Researcher: A tyrosine just beyond an acidic loop marks this site on the DUF3848 domain-containing protein from Blautia.

The target sequence is: MGVKQDYLMRMINDIVRGLALVLTGKKEVRYELPQEQERTEEENLYARILEMADRGEINEAENILLGDFPENTPDYGIMVADFYQHLDEFDDDFLEEHDYSREEILEGLESLAEEYGLTES

The starting nanobody, numbered sequentially rather than by an antibody scheme, is: QVQLVESGGGVVQPGRSLRLSCAASGFTFSSGFMGWYRQAPGKQRELVASIRSRSGRANYADSVKGRFTISRDNSKNTMYLQMNSLKPEDTAVYYCAKLSLDPFGGRTEYWGQGTQVTVSS

The predicted pose of the binder on its target:
């Protein structure tokens, strides 16, 4: 296992812990999608974004979530944190194959943490 | 206060170029989502180009790929859109935007006033 990858995974985990406490008051931060029939329009869009990422359209999915998602979406910060944790479950080969990287996962989470005043690395 | 001011719009003939600038104050480009949007009369606002704060990765709408280039100069806190080979379809008001989280985990959008680009034959 590479030293750089261990370092990145540790940093990602540390940031996720900080975000979980701020956003939920708990040790974990995940967005639980309701059953399809019970989803809001925003939740349907988020489900499609996750499907895009699973197909390898990672940059496109990220761009929609960050740049083209509806204003006033409840728990949007939790969705963003959940999205990057979803990406972190992909291995490095899958990320690289689709023109993405674990460094970009870290960047997304660091940007989110900065919005909440979490500056510890 | 977050403030975004666009400039560089104008009236040009098809095939010509324009360079838009977005001067930012009240934040740094080190976090959040930054991009250029446009809205033509009677149409919905669309994301044209975005740039990642740390990696510098750019994403583009299909309609502008190969013709437009987004960039930034962090020392001047300014984002740019170089628009080459302009077409009448590019006629719109162009906005720069920063999308961030509000303190309650929702999404907050900061928009400039817009700059008009008109491409007329």
């Amino acid at each position: 296992m590479g030293v750089k990858q261990d370092y990145l995974m540790r940093m990602i985990n540390d940031i996720v812990r900080g975000l979980a406490l701020v956003l939920t008051g708990k040790k974990e931060v995940r967005y639980e999608l309701p059953q399809e029939q019970e989803r809001t329009e925003e939740e349907n869009l988020y489900a499609r974004i996750l499907e895009m990422a699973d197909r390898g359209e990672i940059n496109e999915a990220e761009n929609i979530l960050l740049g083209d998602f509806p204003e006033n979406t409840p728990d949007y910060g939790i969705m963003v944190a959940d999205f990057y944790q979803h990406l972190d479950e992909f291995d490095d080969d899958f990320l690289e194959e689709h023109d993405y990287s674990r460094e970009e996962i870290l960047e997304g989470l660091e940007s989110l943490a900065e919005e909440y005043g979490l500056t510890e690395s | 206060q977050v403030q975004l001011v666009e400039s560089g719009g104008g009236v040009v003939q098809p095939g010509r170029s324009l360079r838009l600038s977005c001067a930012a104050s009240g934040f740094t480009f080190s976090s959040g989502f930054m991009g250029w949007y446009r809205q033509a009369p009677g149409k919905q606002r669309e994301l044209v180009a975005s740039i990642r704060s740390r990696s510098g990765r750019a994403n583009y709408a299909d309609s502008v790929k190969g013709r437009f280039t987004i960039s930034r100069d962090n020392s001047k806190n300014t984002m740019y859109l170089q628009m080459n080979s302009l077409k009448p379809e590019d006629t719109a008001v162009y906005y720069c935007a920063k999308l961030s989280l509000d303190p309650f985990g929702g999404r907050t959008e900061y928009w400039g006033q817009g700059t008009q680009v008109t491409v007329s034959s």

Modeller: Every structure and binding outcome here comes from calculation, not experiment.

Researcher: What does R57W do? In CDR2, Arg57 forms salt bridges with target Asp99 and Glu104 and hydrogen-bonds to the Asp99 backbone.

Modeller: Predicted binding is greatly reduced. The mutant has no reliable pose, but neutral tryptophan presumably cannot replace those charge pairs.

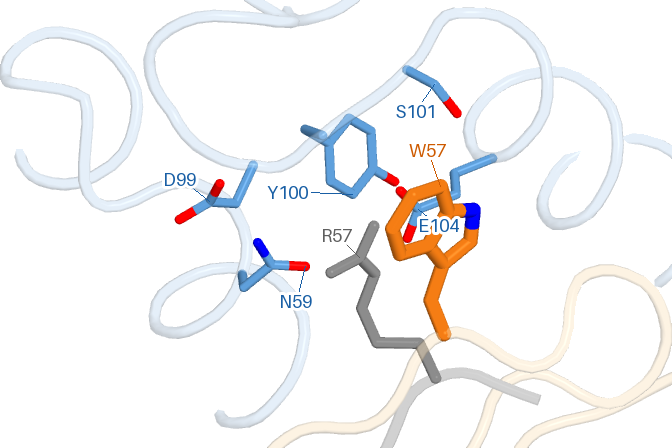
R57W near target Asp99 and Glu104, with the old side chain gray, the new one orange and target residues blue. The close-ups each come from a single predicted structure, whose polar contacts are dashed; only those that persist from model to model count as bonds in the text.

Researcher: And R54N? Arg54 pairs with target Glu110 and rests against Glu107, which its backbone also bonds to.

Modeller: It comes out behind in the prediction. Its placement is uncertain, though losing the positive charge beside Glu110 is a likely cost.

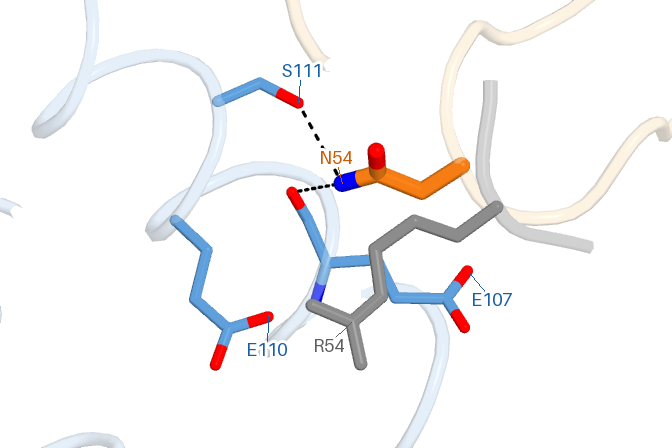
R54N beside target Glu107, Glu110 and Ser111.

Researcher: In CDR1, Phe33 lies against target Asn63, Leu66 and Gly67. What about F33R?

Modeller: Predicted affinity decreases sharply. No dependable structure emerges, but a charged group probably suits this partly nonpolar patch poorly.

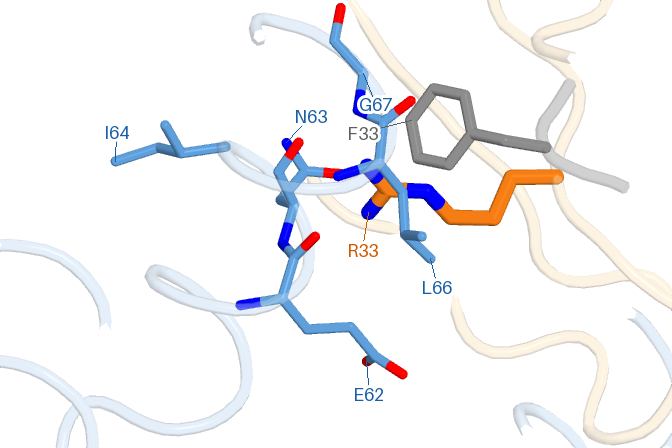
F33R overlaid on the parent's pose, near target Asn63, Leu66 and Gly67.

Researcher: F33L+N59W changes that same ring along with binder Asn59, which touches target Asn63.

Modeller: The pair is disfavored by the calculation, with its geometry unresolved. Leucine may cover too little or tryptophan may crowd the surface; the effects cannot be separated.

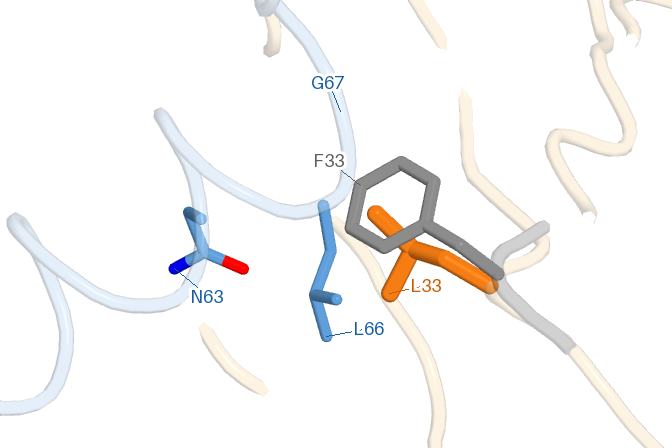
F33L with target Asn63, Leu66 and Gly67.

Researcher: Ser100 in CDR3 only grazes target Glu115. How does S100N fare?

Modeller: Predicted binding is essentially unchanged, so serine stays. Asn100 rests against Glu115, and binder Arg57 meets target Asn59, apparently to little effect.

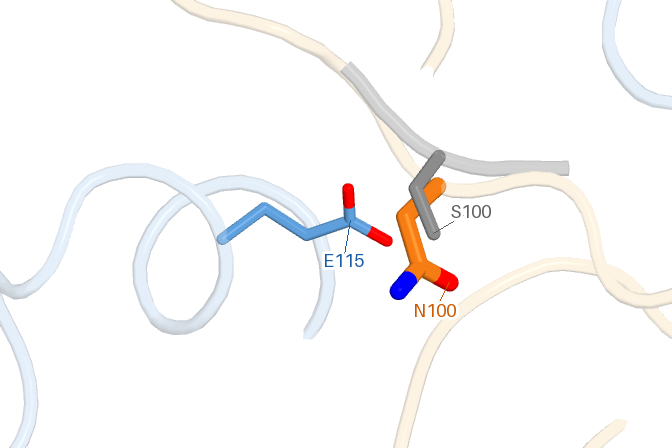
S100N beside target Glu115.

Researcher: What about R107P? Arg107 in CDR3 contacts target Phe69 and Tyr76 and hydrogen-bonds to the Phe69 backbone.

Modeller: The modelled interaction gets weaker. There is no trustworthy pose, but proline lacks arginine's reach and hydrogen-bond donors, which may explain it.

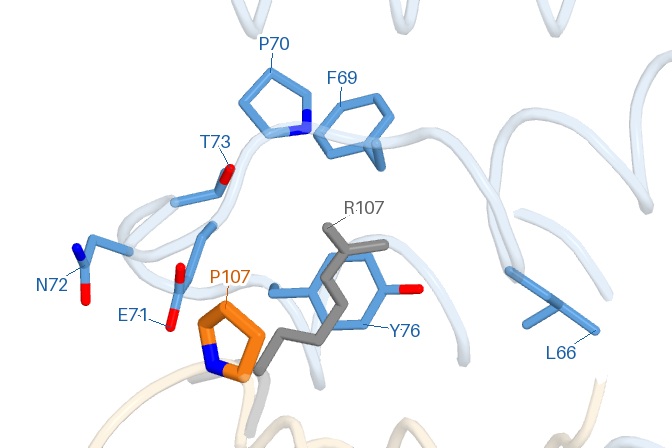
R107P overlaid on the parent's pose, near target Phe69, Glu71 and Tyr76.

Researcher: Further along CDR3, Glu109 sits against target Glu71, another acid. What does E109H give?

Modeller: Predicted binding is greatly improved, and this becomes the parent sequence. His109 hydrogen-bonds to Glu71, so relief of charge repulsion is a likely reason. Elsewhere, binder Ser31 gains a bond to target Glu114, and binder Leu47 replaces Leu99 against target Gly67.

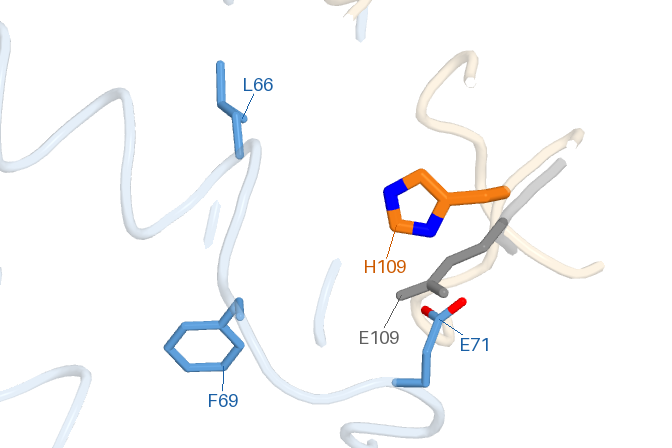
E109H with target Leu66, Phe69 and Glu71.

Researcher: And R57Q+S100R? Arg57 now bonds to target Asn59 besides its two acids, while Ser100 bonds to target Glu115.

Modeller: This mutant falls far behind in the prediction. Both new side chains hardly reach the target, and binder Arg54 loses its salt bridge. Either mutation could be responsible.

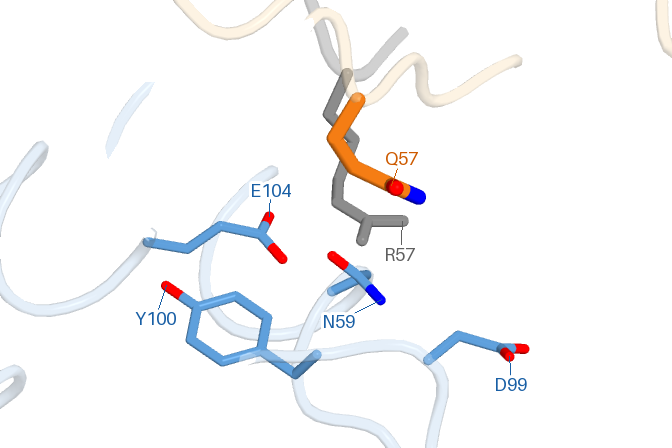
R57Q near target Asn59, Asp99 and Glu104.

Researcher: Take S100D alone, replacing the serine bonded to target Glu115.

Modeller: The calculation strongly disfavors it. Asp100 puts a negative charge beside Glu115, and binder His109 loses its hydrogen bond. Since similarly sized asparagine is tolerated in the starting design, charge is the probable cause.

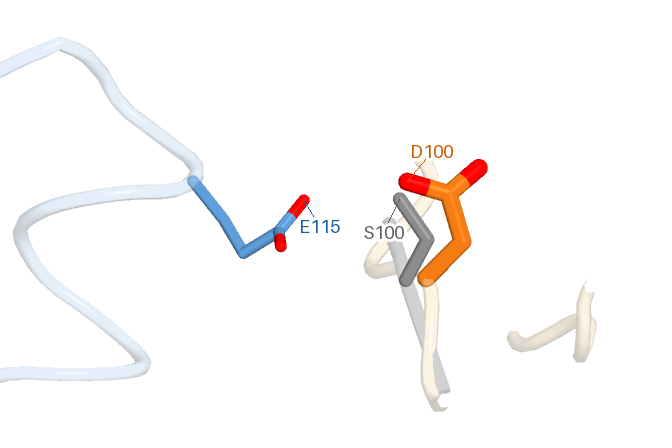
S100D beside target Glu115.

Researcher: What happens with R57N, at the arginine holding target Asn59, Asp99 and Glu104?

Modeller: The modelled interaction gets much weaker. Asn57 makes only a hydrogen bond to Glu104. A short, neutral side chain seems unable to span this acidic patch.

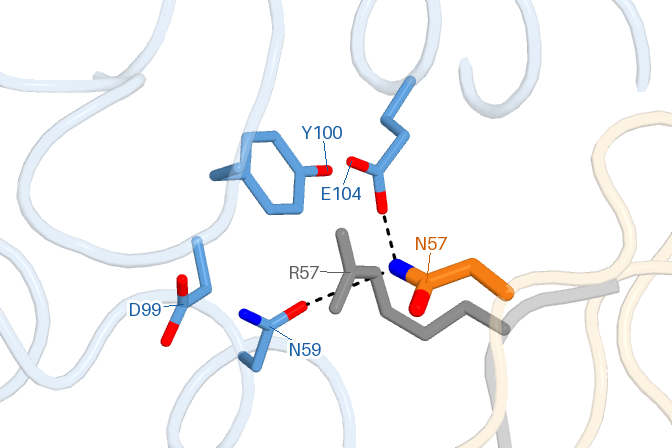
R57N near target Asn59, Asp99 and Glu104.

Researcher: Arg52 in CDR2 pairs with target Glu62 and touches Leu66 and Glu107. How about R52Y?

Modeller: Predicted affinity decreases. Tyr52 lies against Glu62 without a salt bridge, and binder Ser55 loses its bonds to Glu107. Both losses plausibly contribute.

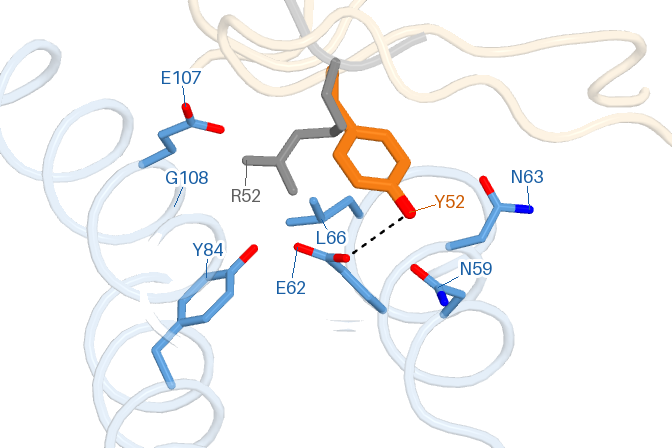
R52Y among target Glu62, Leu66 and Glu107.

Researcher: Consider R54K+H109Q. Arg54 engages target Glu107 and Glu110, and His109 bonds to target Glu71.

Modeller: It comes out far ahead in the prediction, and both mutations enter the parent sequence. Lys54 keeps arginine's contacts, while Gln109 bonds to Glu71 through its own backbone. Such similar contacts do not explain the gain, and neither mutation can take sole credit.

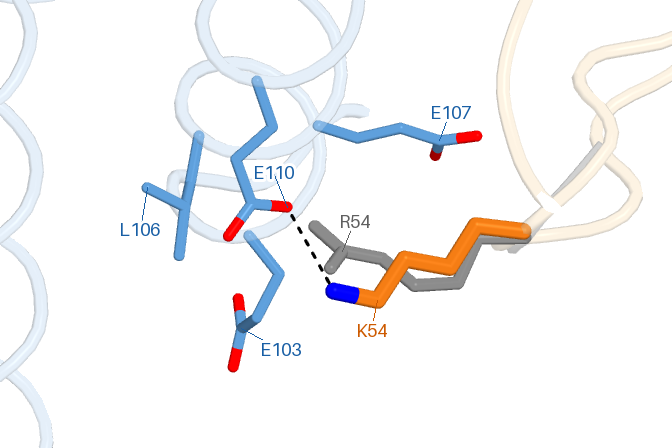
R54K beside target Glu107 and Glu110.

Researcher: And S50I+R57N? Ser50 in CDR2 hydrogen-bonds to target Asn63, and Arg57 still bridges target Asp99 and Glu104.

Modeller: Predicted binding is sharply reduced. Ile50 trades the hydrogen bond for contact with target Leu66, and Asn57 again reaches only Glu104. R57N alone is costly in an earlier parent, so isoleucine's share is unclear.

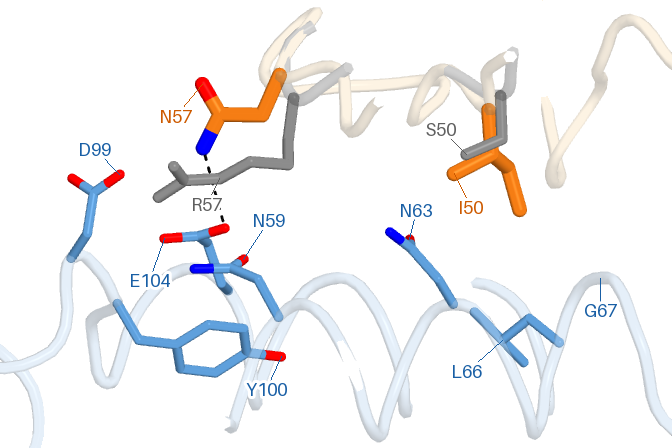
S50I+R57N with target Asn63, Leu66, Asp99 and Glu104.

Researcher: Ser53 in CDR2 just brushes target Glu107. What does S53L do?

Modeller: Predicted affinity increases, and Leu53 joins the parent sequence. It too scarcely meets Glu107, and binder Gly32 loses a backbone bond to target Ser111, so the contacts offer no explanation.

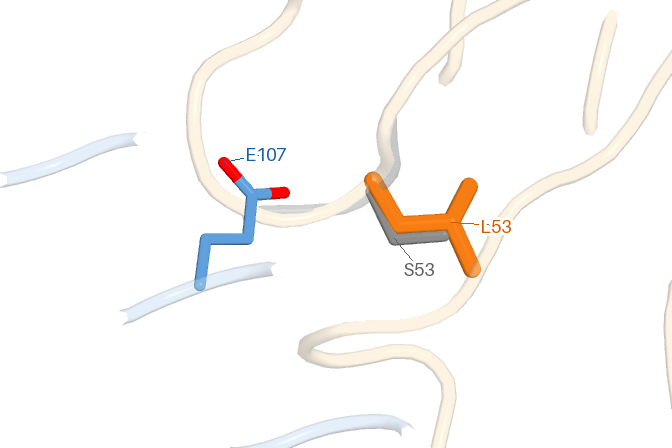
S53L beside target Glu107.

Researcher: How does F33R fare in this parent, where Phe33 covers target Leu66 and Gly67?

Modeller: It is heavily disfavored by the calculation. Arg33 gains a salt bridge to target Glu62 and a bond to Asn63, but leaves the ring's patch, while binder Ser55 releases target Glu107. The new polar contacts apparently cannot repay those losses.

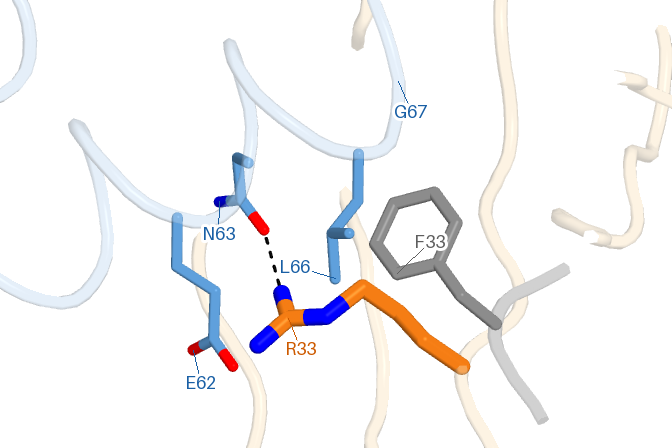
F33R among target Glu62, Asn63, Leu66 and Gly67.

Researcher: What about R107Y? Arg107 now pairs with target Glu71, lies against Phe69 and Tyr76, and bonds to the backbones of Leu66, Phe69, Asn72 and Thr73.

Modeller: The mutant comes out behind in the prediction. Tyr107 still nestles in and bonds to the target backbone at Leu66, Gly67 and Asn72. Losing the salt bridge and the Phe69 and Thr73 bonds probably outweighs that.

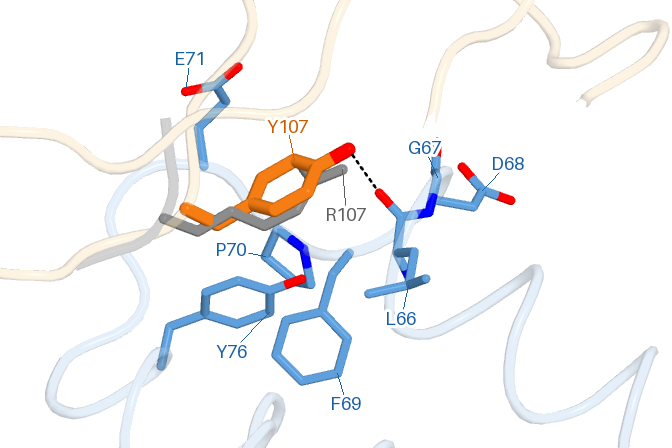
R107Y among target Leu66, Phe69, Glu71 and Tyr76.

Researcher: F33R+R57K replaces the ring on target Leu66 and Gly67 and the arginine on target Asn59, Asp99 and Glu104.

Modeller: Predicted affinity decreases steeply. Arg33 again pairs with target Glu62, and Lys57 holds only Glu104. Lysine may lack the breadth to reach both acids, but F33R could account for the drop by itself.

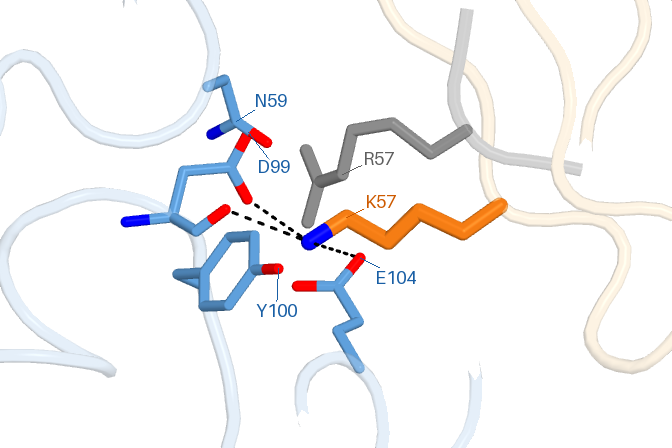
R57K near target Asn59, Asp99 and Glu104.

Researcher: And N59L, where binder Asn59 rests against target Asn63?

Modeller: The prediction is about level, so asparagine stays. Leu59 touches target Asn59 as well as Asn63, suggesting that a little extra contact here matters little.

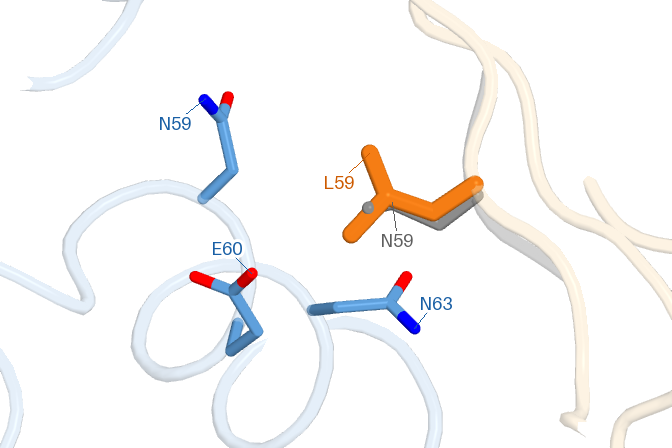
N59L beside target Asn59, Glu60 and Asn63.

Researcher: Which design ranks highest overall?

Modeller: The one carrying S53L+R54K+E109Q, with a confidently modelled interface and predicted binding greatly improved over the start.

Its sequence is: QVQLVESGGGVVQPGRSLRLSCAASGFTFSSGFMGWYRQAPGKQRELVASIRLKSGRANYADSVKGRFTISRDNSKNTMYLQMNSLKPEDTAVYYCAKLSLDPFGGRTQYWGQGTQVTVSS

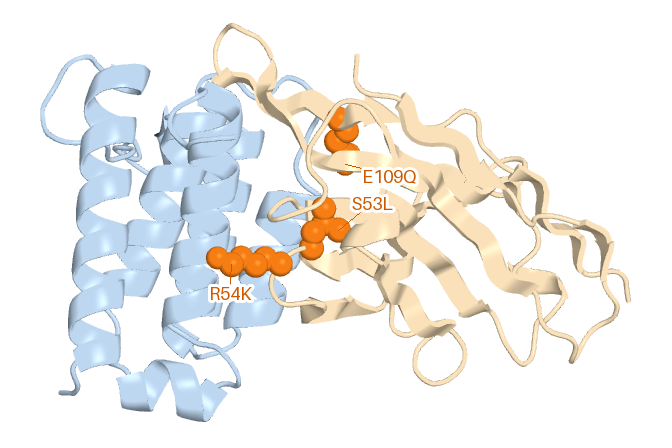
The whole final complex, target pale blue and binder pale orange, with the S53L+R54K+E109Q side chains as orange spheres.

Researcher: What does this target want from a binder?

Modeller: The predictions favor positive side chains facing its acids. Binder Arg57 spans target Asp99 and Glu104, and every mutant replacing it falls far behind. Binder Arg52 pairs with target Glu62, Lys54 with Glu110, and Arg107 with Glu71 while also gripping the neighboring backbone.

They also favor Phe33 over target Leu66 and Gly67, a neutral polar residue at binder position 109, a small neutral one at 100, and leucine at 53, for unclear reasons. Binder Leu101 and Gly105 against target Tyr76, and Lys98 beside target Glu115, contribute contacts that no mutant tests.

The calculation disfavors acids beside target Glu71 or Glu115, neutral replacements at binder positions 52, 54, 57 and 107, and arginine at 33. Even on this acidic surface, a new salt bridge is not predicted to make up for losing that ring.